# Mutating an antibody Fv against the molybdopterin synthase sulfur carrier subunit

The surface covered by this antibody has three parts: a largely hydrophobic face of β-strands, a neighboring helix bearing charged side chains, and a C-terminal tail ending in two glycines. It belongs to the molybdopterin synthase sulfur carrier subunit from Pseudomonadota. All structures and outcomes here were computed rather than measured, so real binding may differ.

Target sequence: MIRILYFASLRERLGSDGETVSDAPGSVAALRAALAARGGDWQQAFAGDQRVLVAVNQEMADDASLLKDGDEVGFFPPVTGG

Starting Fv: VH: EVQLVESGPGLVQPSQSLSITCTVSGFSMNWVLFHWVRQSPGKGLEWLGVIWFNGSTEYNAAFISRLSITKDNSKSQVFFKMNSLQPNDTAVYYCDREDMRYDGERYWGQGTLVTVSA VL: DVLMTQSPLSLPVSLGDQASISCRSSQTVQDEDGYNYLEWYLQKPGQSPKLLIYKGSDRAYGVPDRFSGSGSGTDFTLKISRVEAEDLGVYYCFQILELPLTFGGGTKLEIK

Backbone model:
């Protein structure tokens, strides 16, 4: 079970501050692909050329990063700010 | 309840270093950022820098050569250090907390006055 | 740096009046998704600044509905529909899109 957090303008764009995924994907890349497969705003955010940033358990991560049950995954828009 | 308390030296001699500790309570350190801001009559409010939940920092370029922000999550403390103080660095120094999980979650400490003698 | 210009610098009012405070940025503080990285703060005498408005228009928790924020991009307005004595102090706008984060110069709300 993975907890996902959407931060800053990504929260507004997706209409969600977060969600739980019961079947943990093996990696961040797999998670991005699963989110993008929903279509609509998710597809635009996660499948496009935009560089949505990711942190796993409060450490910055990349697509190769592995995921396990209990992980908390934060997604960030590519803009700076507070 | 959320609390942030800045503790600093009060008076600093010119060219010396300033160290301030922000001690925090009433919230989890997870996914929170700490900003440092100062307020002076001549320059108003100035943002100095931020430390991210992972310990990474961003500094105002005007201060980057003399500013260091660190933290110790286990002690619930954030540390501010600024070198080479001059009289125009006299200000009230604040820490503030931003919670990334929620919009509109910004809480400031009471601030601590730092005076740099002429 | 993004320059934040507030007007007026001082706003004398009678209790019960409407107050309106302007903040203009030298470049947009709105991202490509339409998110306004603009906050309003009130600093009462002897206190630290307290958040009133975020995203240009949303009230922070516990802020009375007589406070409203509006605007987008480079032009923002804070309105107080009926000024009460507890509203007196200095109001600041604050942009959080571009580093360094920058404040406006402040607007002092005071009794005339």
């Amino acid at each position: 079970m993975i907890r996902i957090l959407y931060f800053a303008s990504l929260r507004e764009r997706l209409g969600s501050d977060g969600e739980t995924v019961s079947d943990a994907p093996g990696s961040v890349a797999a998670l991005r692909a699963a989110l993008a497969a929903r279509g609509g705003d998710w597809q635009q955010a996660f499948a496009g050329d935009q560089r949505v940033l990711v942190a796993v358990n409060q450490e910055m991560a990349d697509d190769a990063s592995l995921l396990k049950d209990g992980d908390e995954v934060g997604f960030f828009p590519p803009v700076t700010g507070g | 309840e959320v609390q942030l308390v800045e503790s600093g030296p009060g008076l600093v001699q010119p060219s010396q270093s300033l160290s301030i500790t922000c001690t925090v309570s009433g919230f989890s350190m997870n996914w929170v950022l700490f900003h440092w801001v100062r307020q002076s009559p001549g320059k108003g409010l100035e943002w100095l820098g931020v430390i991210w939940f992972n310990g990474s920092t961003e500094y105002n370029a005007a201060f980057i050569s003399r500013l260091s922000i660190t933290k110790d999550n286990s002690k619930s403390q954030v540390f501010f250090k600024m070198n080479s103080l001059q009289p125009n660095d006299t200000a009230v120094y604040y820490c503030d907390r931003e919670d990334m999980r929620y919009d509109g979650e910004r809480y400031w400490g009471q601030g601590t006055l730092v005076t740099v003698s002429a | 740096d993004v320059l934040m210009t507030q007007s007026p610098l001082s706003l004398p009012v009678s209790l019960g009046d409407q107050a309106s405070i302007s903040c203009r940025s030298s470049q947009t503080v709105q991202d490509e998704d339409g998110y306004n990285y603009l906050e309003w703060y009130l600093q009462k005498p002897g206190q630290s600044p307290k958040l009133l408005i975020y995203k240009g228009s949303d009230r922070a928790y516990g802020v009375p509905d007589r406070f409203s924020g509006s605007g987008s991009g480079t032009d923002f307005t804070l309105k107080i529909s009926r000024v009460e004595a507890e509203d007196l102090g200095v109001y600041y706008c604050f942009q959080i899109l571009e580093l360094p984060l920058t404040f406006g110069g402040g607007t002092k709300l005071e009794i005339k």

Antibody residues are marked HC (heavy chain) or LC (light chain) and numbered sequentially along each chain; unmarked residues are the target's. Each round mutated the parent sequence, meaning the best design so far.

## Round 1: HC N30F and LC D33S

HC Asn30, in CDR-H1, hydrogen-bonded to Gln58, while LC Asp33, in CDR-L1, formed a salt bridge with Arg13. Replacing both brought a large predicted loss, and the parent sequence stayed. The variant could not be placed reliably on the target. Either polar contact may have mattered, since phenylalanine offers no side-chain hydrogen bond and serine no charge.

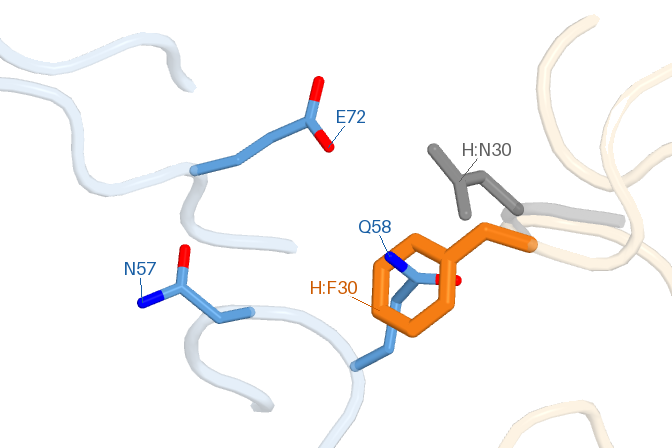
HC N30F laid onto the parent's pose near Asn57, Gln58 and Glu72, with the old side chain gray, the new one orange and target residues blue. Dashes in these pictures mark polar contacts in a single prediction; the description keeps to bonds found in a majority of the models.

## Round 2: HC E98D and LC L99N

HC Glu98, in CDR-H3, rested against Gly82, and LC Leu99, in CDR-L3, had no consistent contact. The variant scored above the parent sequence and replaced it. HC Asp98 only grazed the terminal glycines, as LC Asn99 did Thr80. However, HC Trp47, HC Trp52 and HC Glu58 all gained contacts with Thr80, suggesting that the tail was better seated.

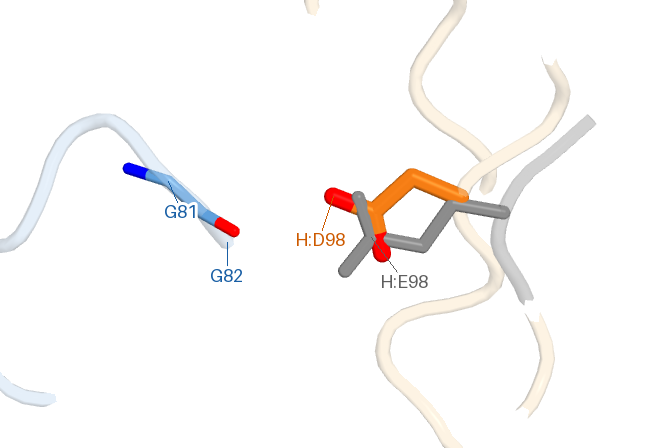
HC E98D beside Gly81 and Gly82.

## Round 3: LC K55N and LC I96L

LC Lys55, in CDR-L2, formed a salt bridge with Glu12. LC Ile96, in CDR-L3, lay against Gly81 and shared a backbone hydrogen bond with it. Predicted affinity decreased, and neither mutation was kept. LC Leu96 retained the packing without the bond. LC Asn55 hardly reached Glu12, which now sat near LC Asp58, so repulsion may have replaced attraction.

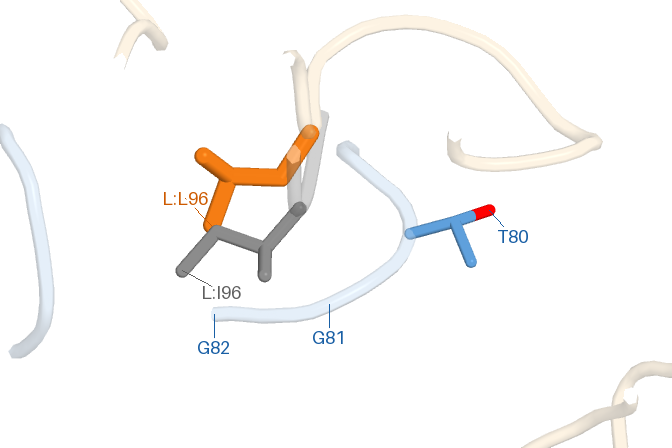
LC I96L with Thr80, Gly81 and Gly82.

## Round 4: HC F53N and LC I96L

HC Phe53, in CDR-H2, covered Ala55, Gln58 and Phe76, while LC Ile96 held Gly81. This pair scored far below the parent sequence and was discarded. No dependable pose emerged. Small, polar asparagine probably covered the hydrophobic patch poorly, although the leucine may have contributed too.

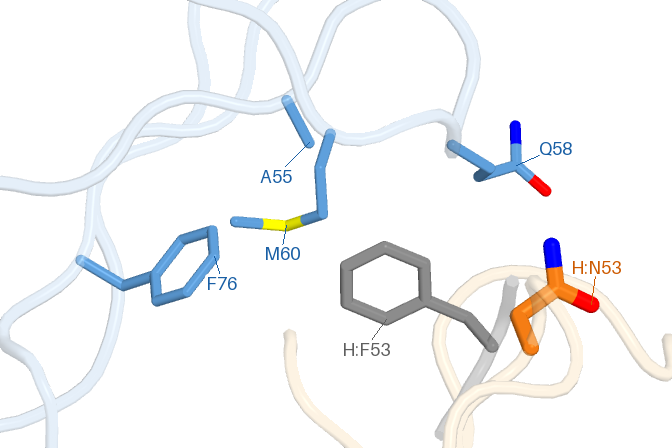
HC F53N laid onto the parent's pose, with Ala55, Gln58, Met60 and Phe76.

## Round 5: HC D98E and LC L97D

HC Asp98 brushed the terminal glycines, and LC Leu97, in CDR-L3, leaned on Val79. The result was a predicted loss, leaving the parent unchanged. HC Glu98 found no lasting contact, and LC Asp97 traded the valine contact for a backbone hydrogen bond to Gly81. HC Trp47 and HC Trp52 left Thr80, so the new bond apparently did not repay the lost packing.

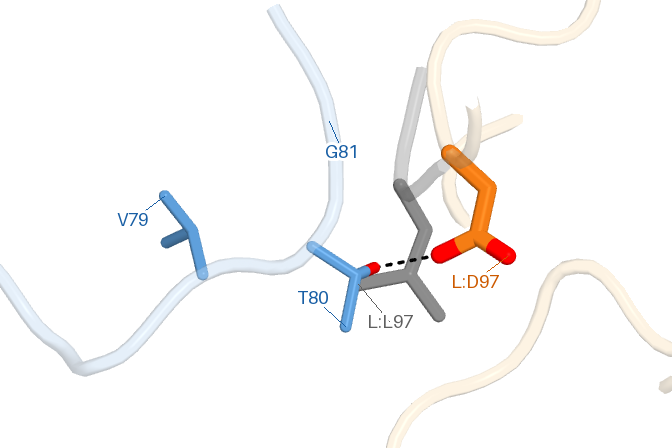
LC L97D with Val79, Thr80 and Gly81.

## Round 6: HC E58S and LC I96Y

Both original residues hydrogen-bonded to the tail: HC Glu58, in CDR-H2, to Thr80, and LC Ile96 to Gly81. Predicted affinity decreased, so the pair was dropped. Neither replacement kept a stable contact, and the tryptophans again left Thr80. Serine may have been too short, or tyrosine too bulky.

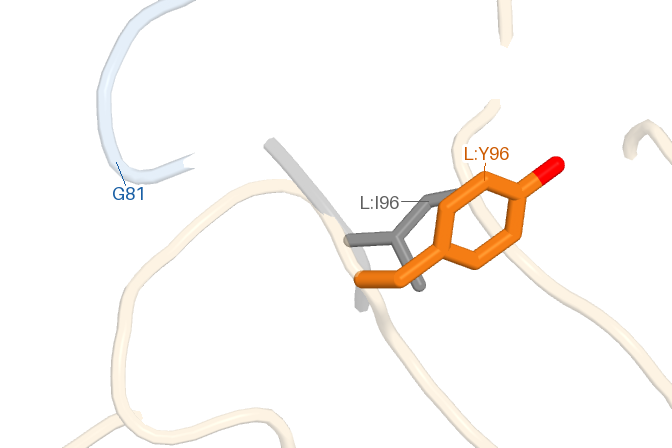
LC I96Y near Gly81.

## Round 7: HC W31H and LC Y37H

HC Trp31, in CDR-H1, spanned Leu5, Phe7, Ala55, Gln58 and Gly74 and hydrogen-bonded to Glu72. LC Tyr37, in CDR-L1, bonded to Ser9 and touched Val79. A large predicted loss ruled out the two histidines together. The pose was too uncertain to assign contacts, but a smaller, more polar ring would be expected to cover less of either site.

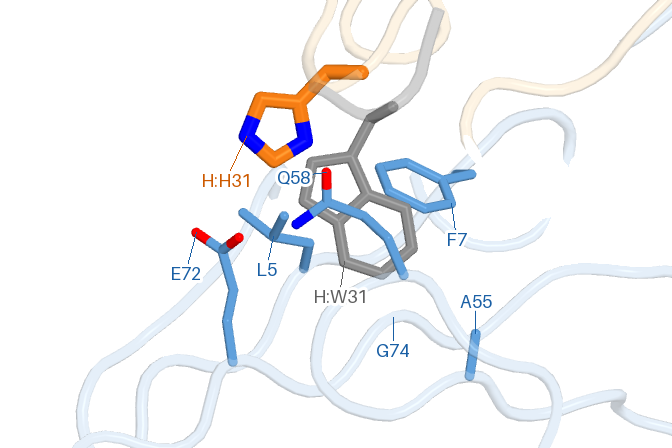
HC W31H laid onto the parent's pose, with Leu5, Phe7, Ala55, Gln58, Glu72 and Gly74.

## Round 8: HC E58I and HC R101D

HC Glu58 bonded to Thr80. HC Arg101, in CDR-H3, lay on Phe7 and hydrogen-bonded through its backbone to Arg11. The variant scored below the parent sequence and was set aside. HC Asp101 gained a salt bridge with Arg11, but HC Met100 lost its backbone bond to that arginine. HC Ile58 made no hydrogen bond to Thr80, which also lost its tryptophan contacts. These losses probably outweighed the new charge pair.

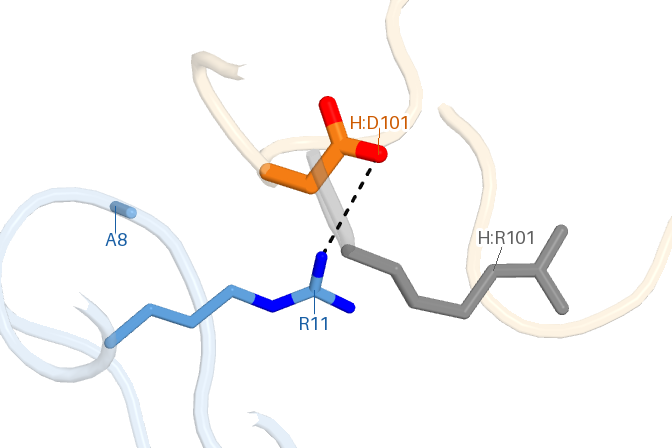
HC R101D with Ala8 and Arg11, the parent laid onto the new pose.

## Round 9: HC N54S and HC R101E

HC Asn54, in CDR-H2, skimmed Gln58, Glu59 and Met60, while HC Arg101 contacted Phe7 and Arg11. Predicted affinity increased, and both mutations were carried forward. HC Ser54 and HC Phe53 now settled against Met60. HC Glu101 kept the backbone bond to Arg11 and touched Leu5 as well as Phe7. Closer packing on the strands, from either change, may explain the gain.

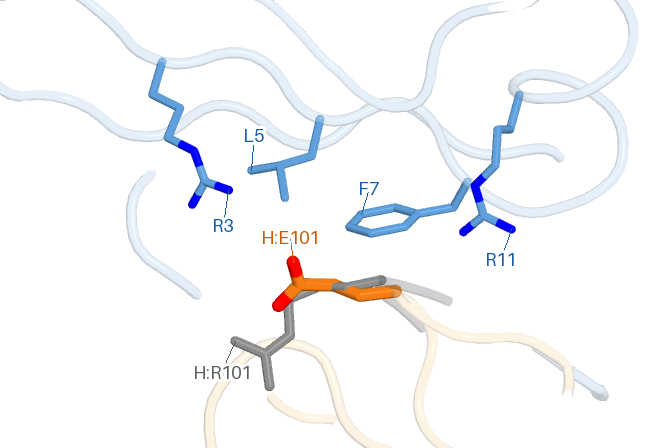
HC R101E with Arg3, Leu5, Phe7 and Arg11.

## Round 10: HC D98K and HC E101K

HC Asp98 lightly touched the terminal glycines, and HC Glu101 contacted Leu5, Phe7 and Arg11. Reversing both charges gave a predicted gain and a new parent sequence. HC Lys98 lay against both glycines, with HC His35 joining at Gly81 and HC Trp52 at Gly82. HC Lys101 kept only the backbone bond. A long, positive side chain plausibly suited the tail and its terminal carboxylate, though neither lysine was tested alone.

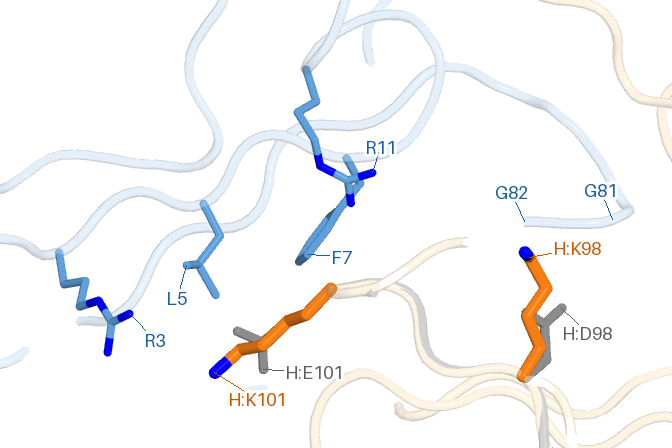
HC D98K and HC E101K with Arg3, Leu5, Phe7, Arg11, Gly81 and Gly82.

## Round 11: HC L33E and LC Y35L

HC Leu33, in CDR-H1, grazed the last three target residues. LC Tyr35, in CDR-L1, covered Ala8, Ser9 and Glu12. Predicted affinity decreased sharply, and the parent was retained. LC Leu35 no longer reached Ala8, HC Glu33 had no regular partner, and neighboring tail contacts disappeared. Reduced coverage at the helix or an acid near the terminal carboxylate could have been responsible.

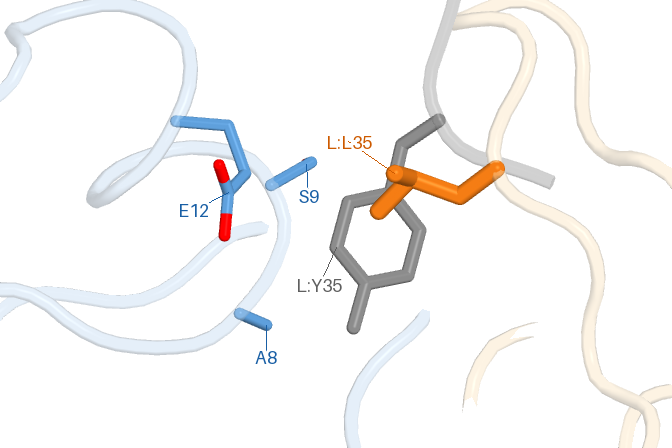
LC Y35L with Ala8, Ser9 and Glu12.

## Round 12: HC K98N and LC L101Q

HC Lys98 rested on the terminal glycines, and LC Leu101, in CDR-L3, on Thr80 and Gly81. The variant scored below the parent sequence and was not kept. Both amides made only marginal contact with Gly81, and HC Trp47 and HC Trp52 each lost a tail contact, suggesting a looser pocket.

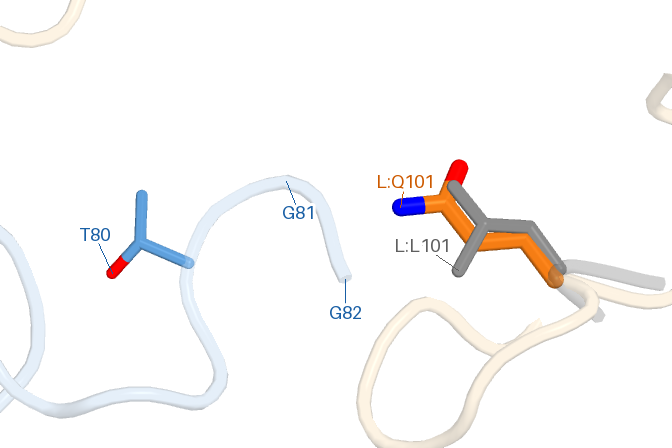
LC L101Q with Thr80, Gly81 and Gly82.

## Round 13: HC K98S and LC D31Y

HC Lys98 was changed again, alongside LC Asp31 in CDR-L1, which hydrogen-bonded to Ser9. A predicted loss left the parent in place. LC Tyr31 exchanged that bond for packing against Pro78 and Val79, while HC Ser98 scarcely reached Gly81. New hydrogen bonds elsewhere, to Gly81 and Gln50, apparently did not compensate.

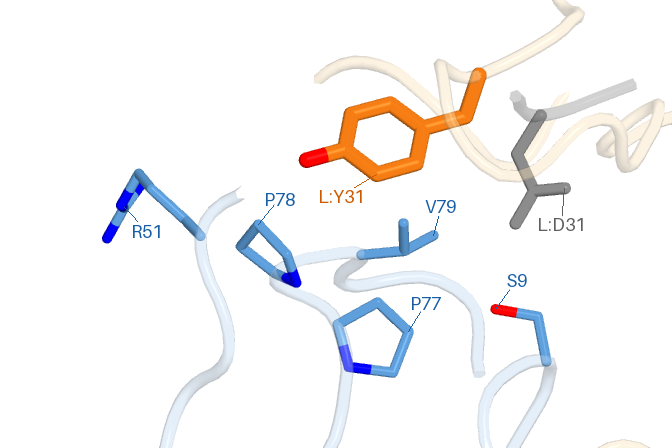
LC D31Y with Ser9, Arg51, Pro77, Pro78 and Val79.

## Round 14: HC W52L and HC K98R

HC Trp52, in CDR-H2, bridged strands and tail through Met60, Phe76, Thr80 and Gly82, while HC Lys98 met the glycines. Predicted affinity decreased, and both mutations were dropped. HC Leu52 held none of those contacts, probably for lack of size. HC Arg98 only brushed the glycines, hinting that positive charge alone did not secure the tail.

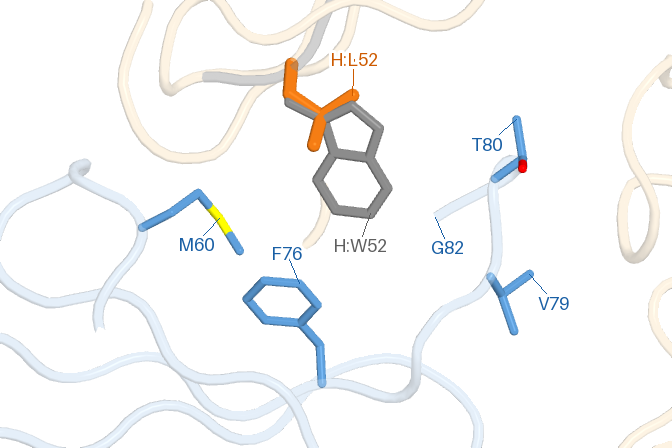
HC W52L with Met60, Phe76, Val79, Thr80 and Gly82.

## Round 15: HC S54D and HC K98D

HC Ser54 sat against Met60, and HC Lys98 against the tail's tip. With two aspartates, the design scored far below the parent sequence and was rejected. HC Asp54 bonded to the Met60 backbone but came close to Glu59, while HC Asp98 made little contact. Charge repulsion and weaker tail packing were both plausible causes.

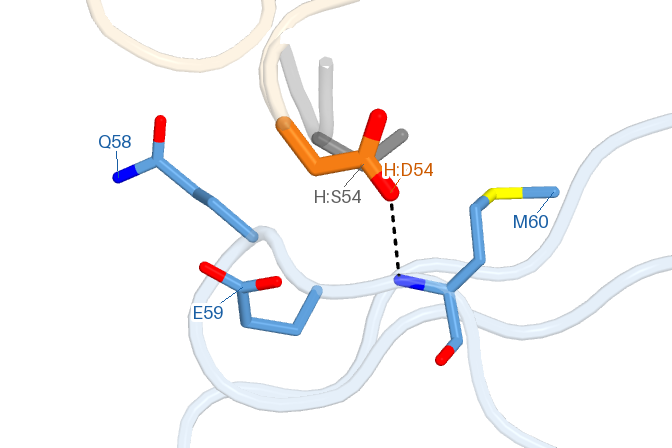
HC S54D with Gln58, Glu59 and Met60.

## Round 16: HC V50H and HC F53E

In CDR-H2, HC Val50 skimmed Thr80, and HC Phe53 covered Ala55, Gln58, Met60 and Phe76. The predicted loss was large, so the parent stood. HC His50 packed against Thr80, but HC Glu53 retained only slight contact with Gln58. As in round 4, a polar replacement for the ring probably suited this hydrophobic patch poorly, although it was not tested separately.

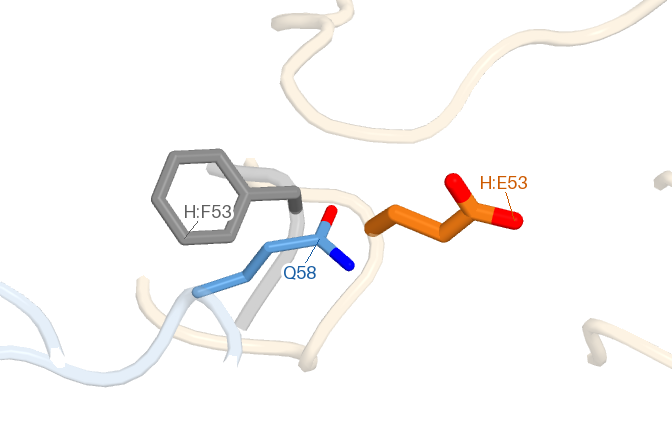
HC F53E near Gln58, the parent laid onto the new pose.

## The final design

The best design came from round 10 and scored far above the start. It carried HC N54S, HC E98K, HC R101K and LC L99N, and its interface was predicted with confidence.

Final Fv: VH: EVQLVESGPGLVQPSQSLSITCTVSGFSMNWVLFHWVRQSPGKGLEWLGVIWFSGSTEYNAAFISRLSITKDNSKSQVFFKMNSLQPNDTAVYYCDRKDMKYDGERYWGQGTLVTVSA VL: DVLMTQSPLSLPVSLGDQASISCRSSQTVQDEDGYNYLEWYLQKPGQSPKLLIYKGSDRAYGVPDRFSGSGSGTDFTLKISRVEAEDLGVYYCFQILENPLTFGGGTKLEIK

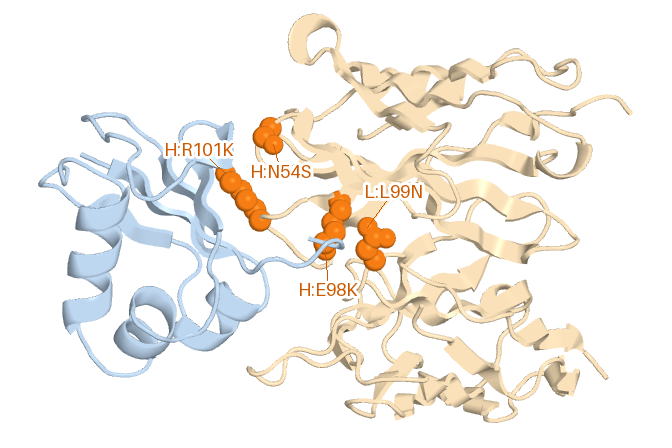
The final complex, with the target pale blue, the binder pale orange and side chains differing from the start as orange spheres.

## What this target wants from a binder

Because mutations came in pairs, preferences at single positions remained inferences. On the strands, the predictions favored large aromatics at HC Trp31, HC Trp52 and HC Phe53, with small, neutral HC Ser54 beside Met60. HC Met100 covered Phe7 and Phe76 but was never varied.

Around the helix, they favored complementary polar groups: LC Asp31 and LC Tyr37 for Ser9, LC Asp33 for Arg13, and LC Lys55 for Glu12, with LC Tyr35 adding aromatic cover. HC position 101 accepted long side chains of either charge, probably because its bond to Arg11 used the backbone.

At the tail, they favored enclosure by both chains. HC Trp47, HC Trp52, HC Glu58 and LC Asn99 surrounded Thr80, HC Lys98 reached the glycines, and LC Ile96, LC Leu97 and LC Leu101 supplied an aliphatic lining.

The predictions disfavored shrinking the aromatics, placing acids near Glu59 or the tail's tip, and gaining an isolated hydrogen bond or salt bridge at the cost of packing around Thr80.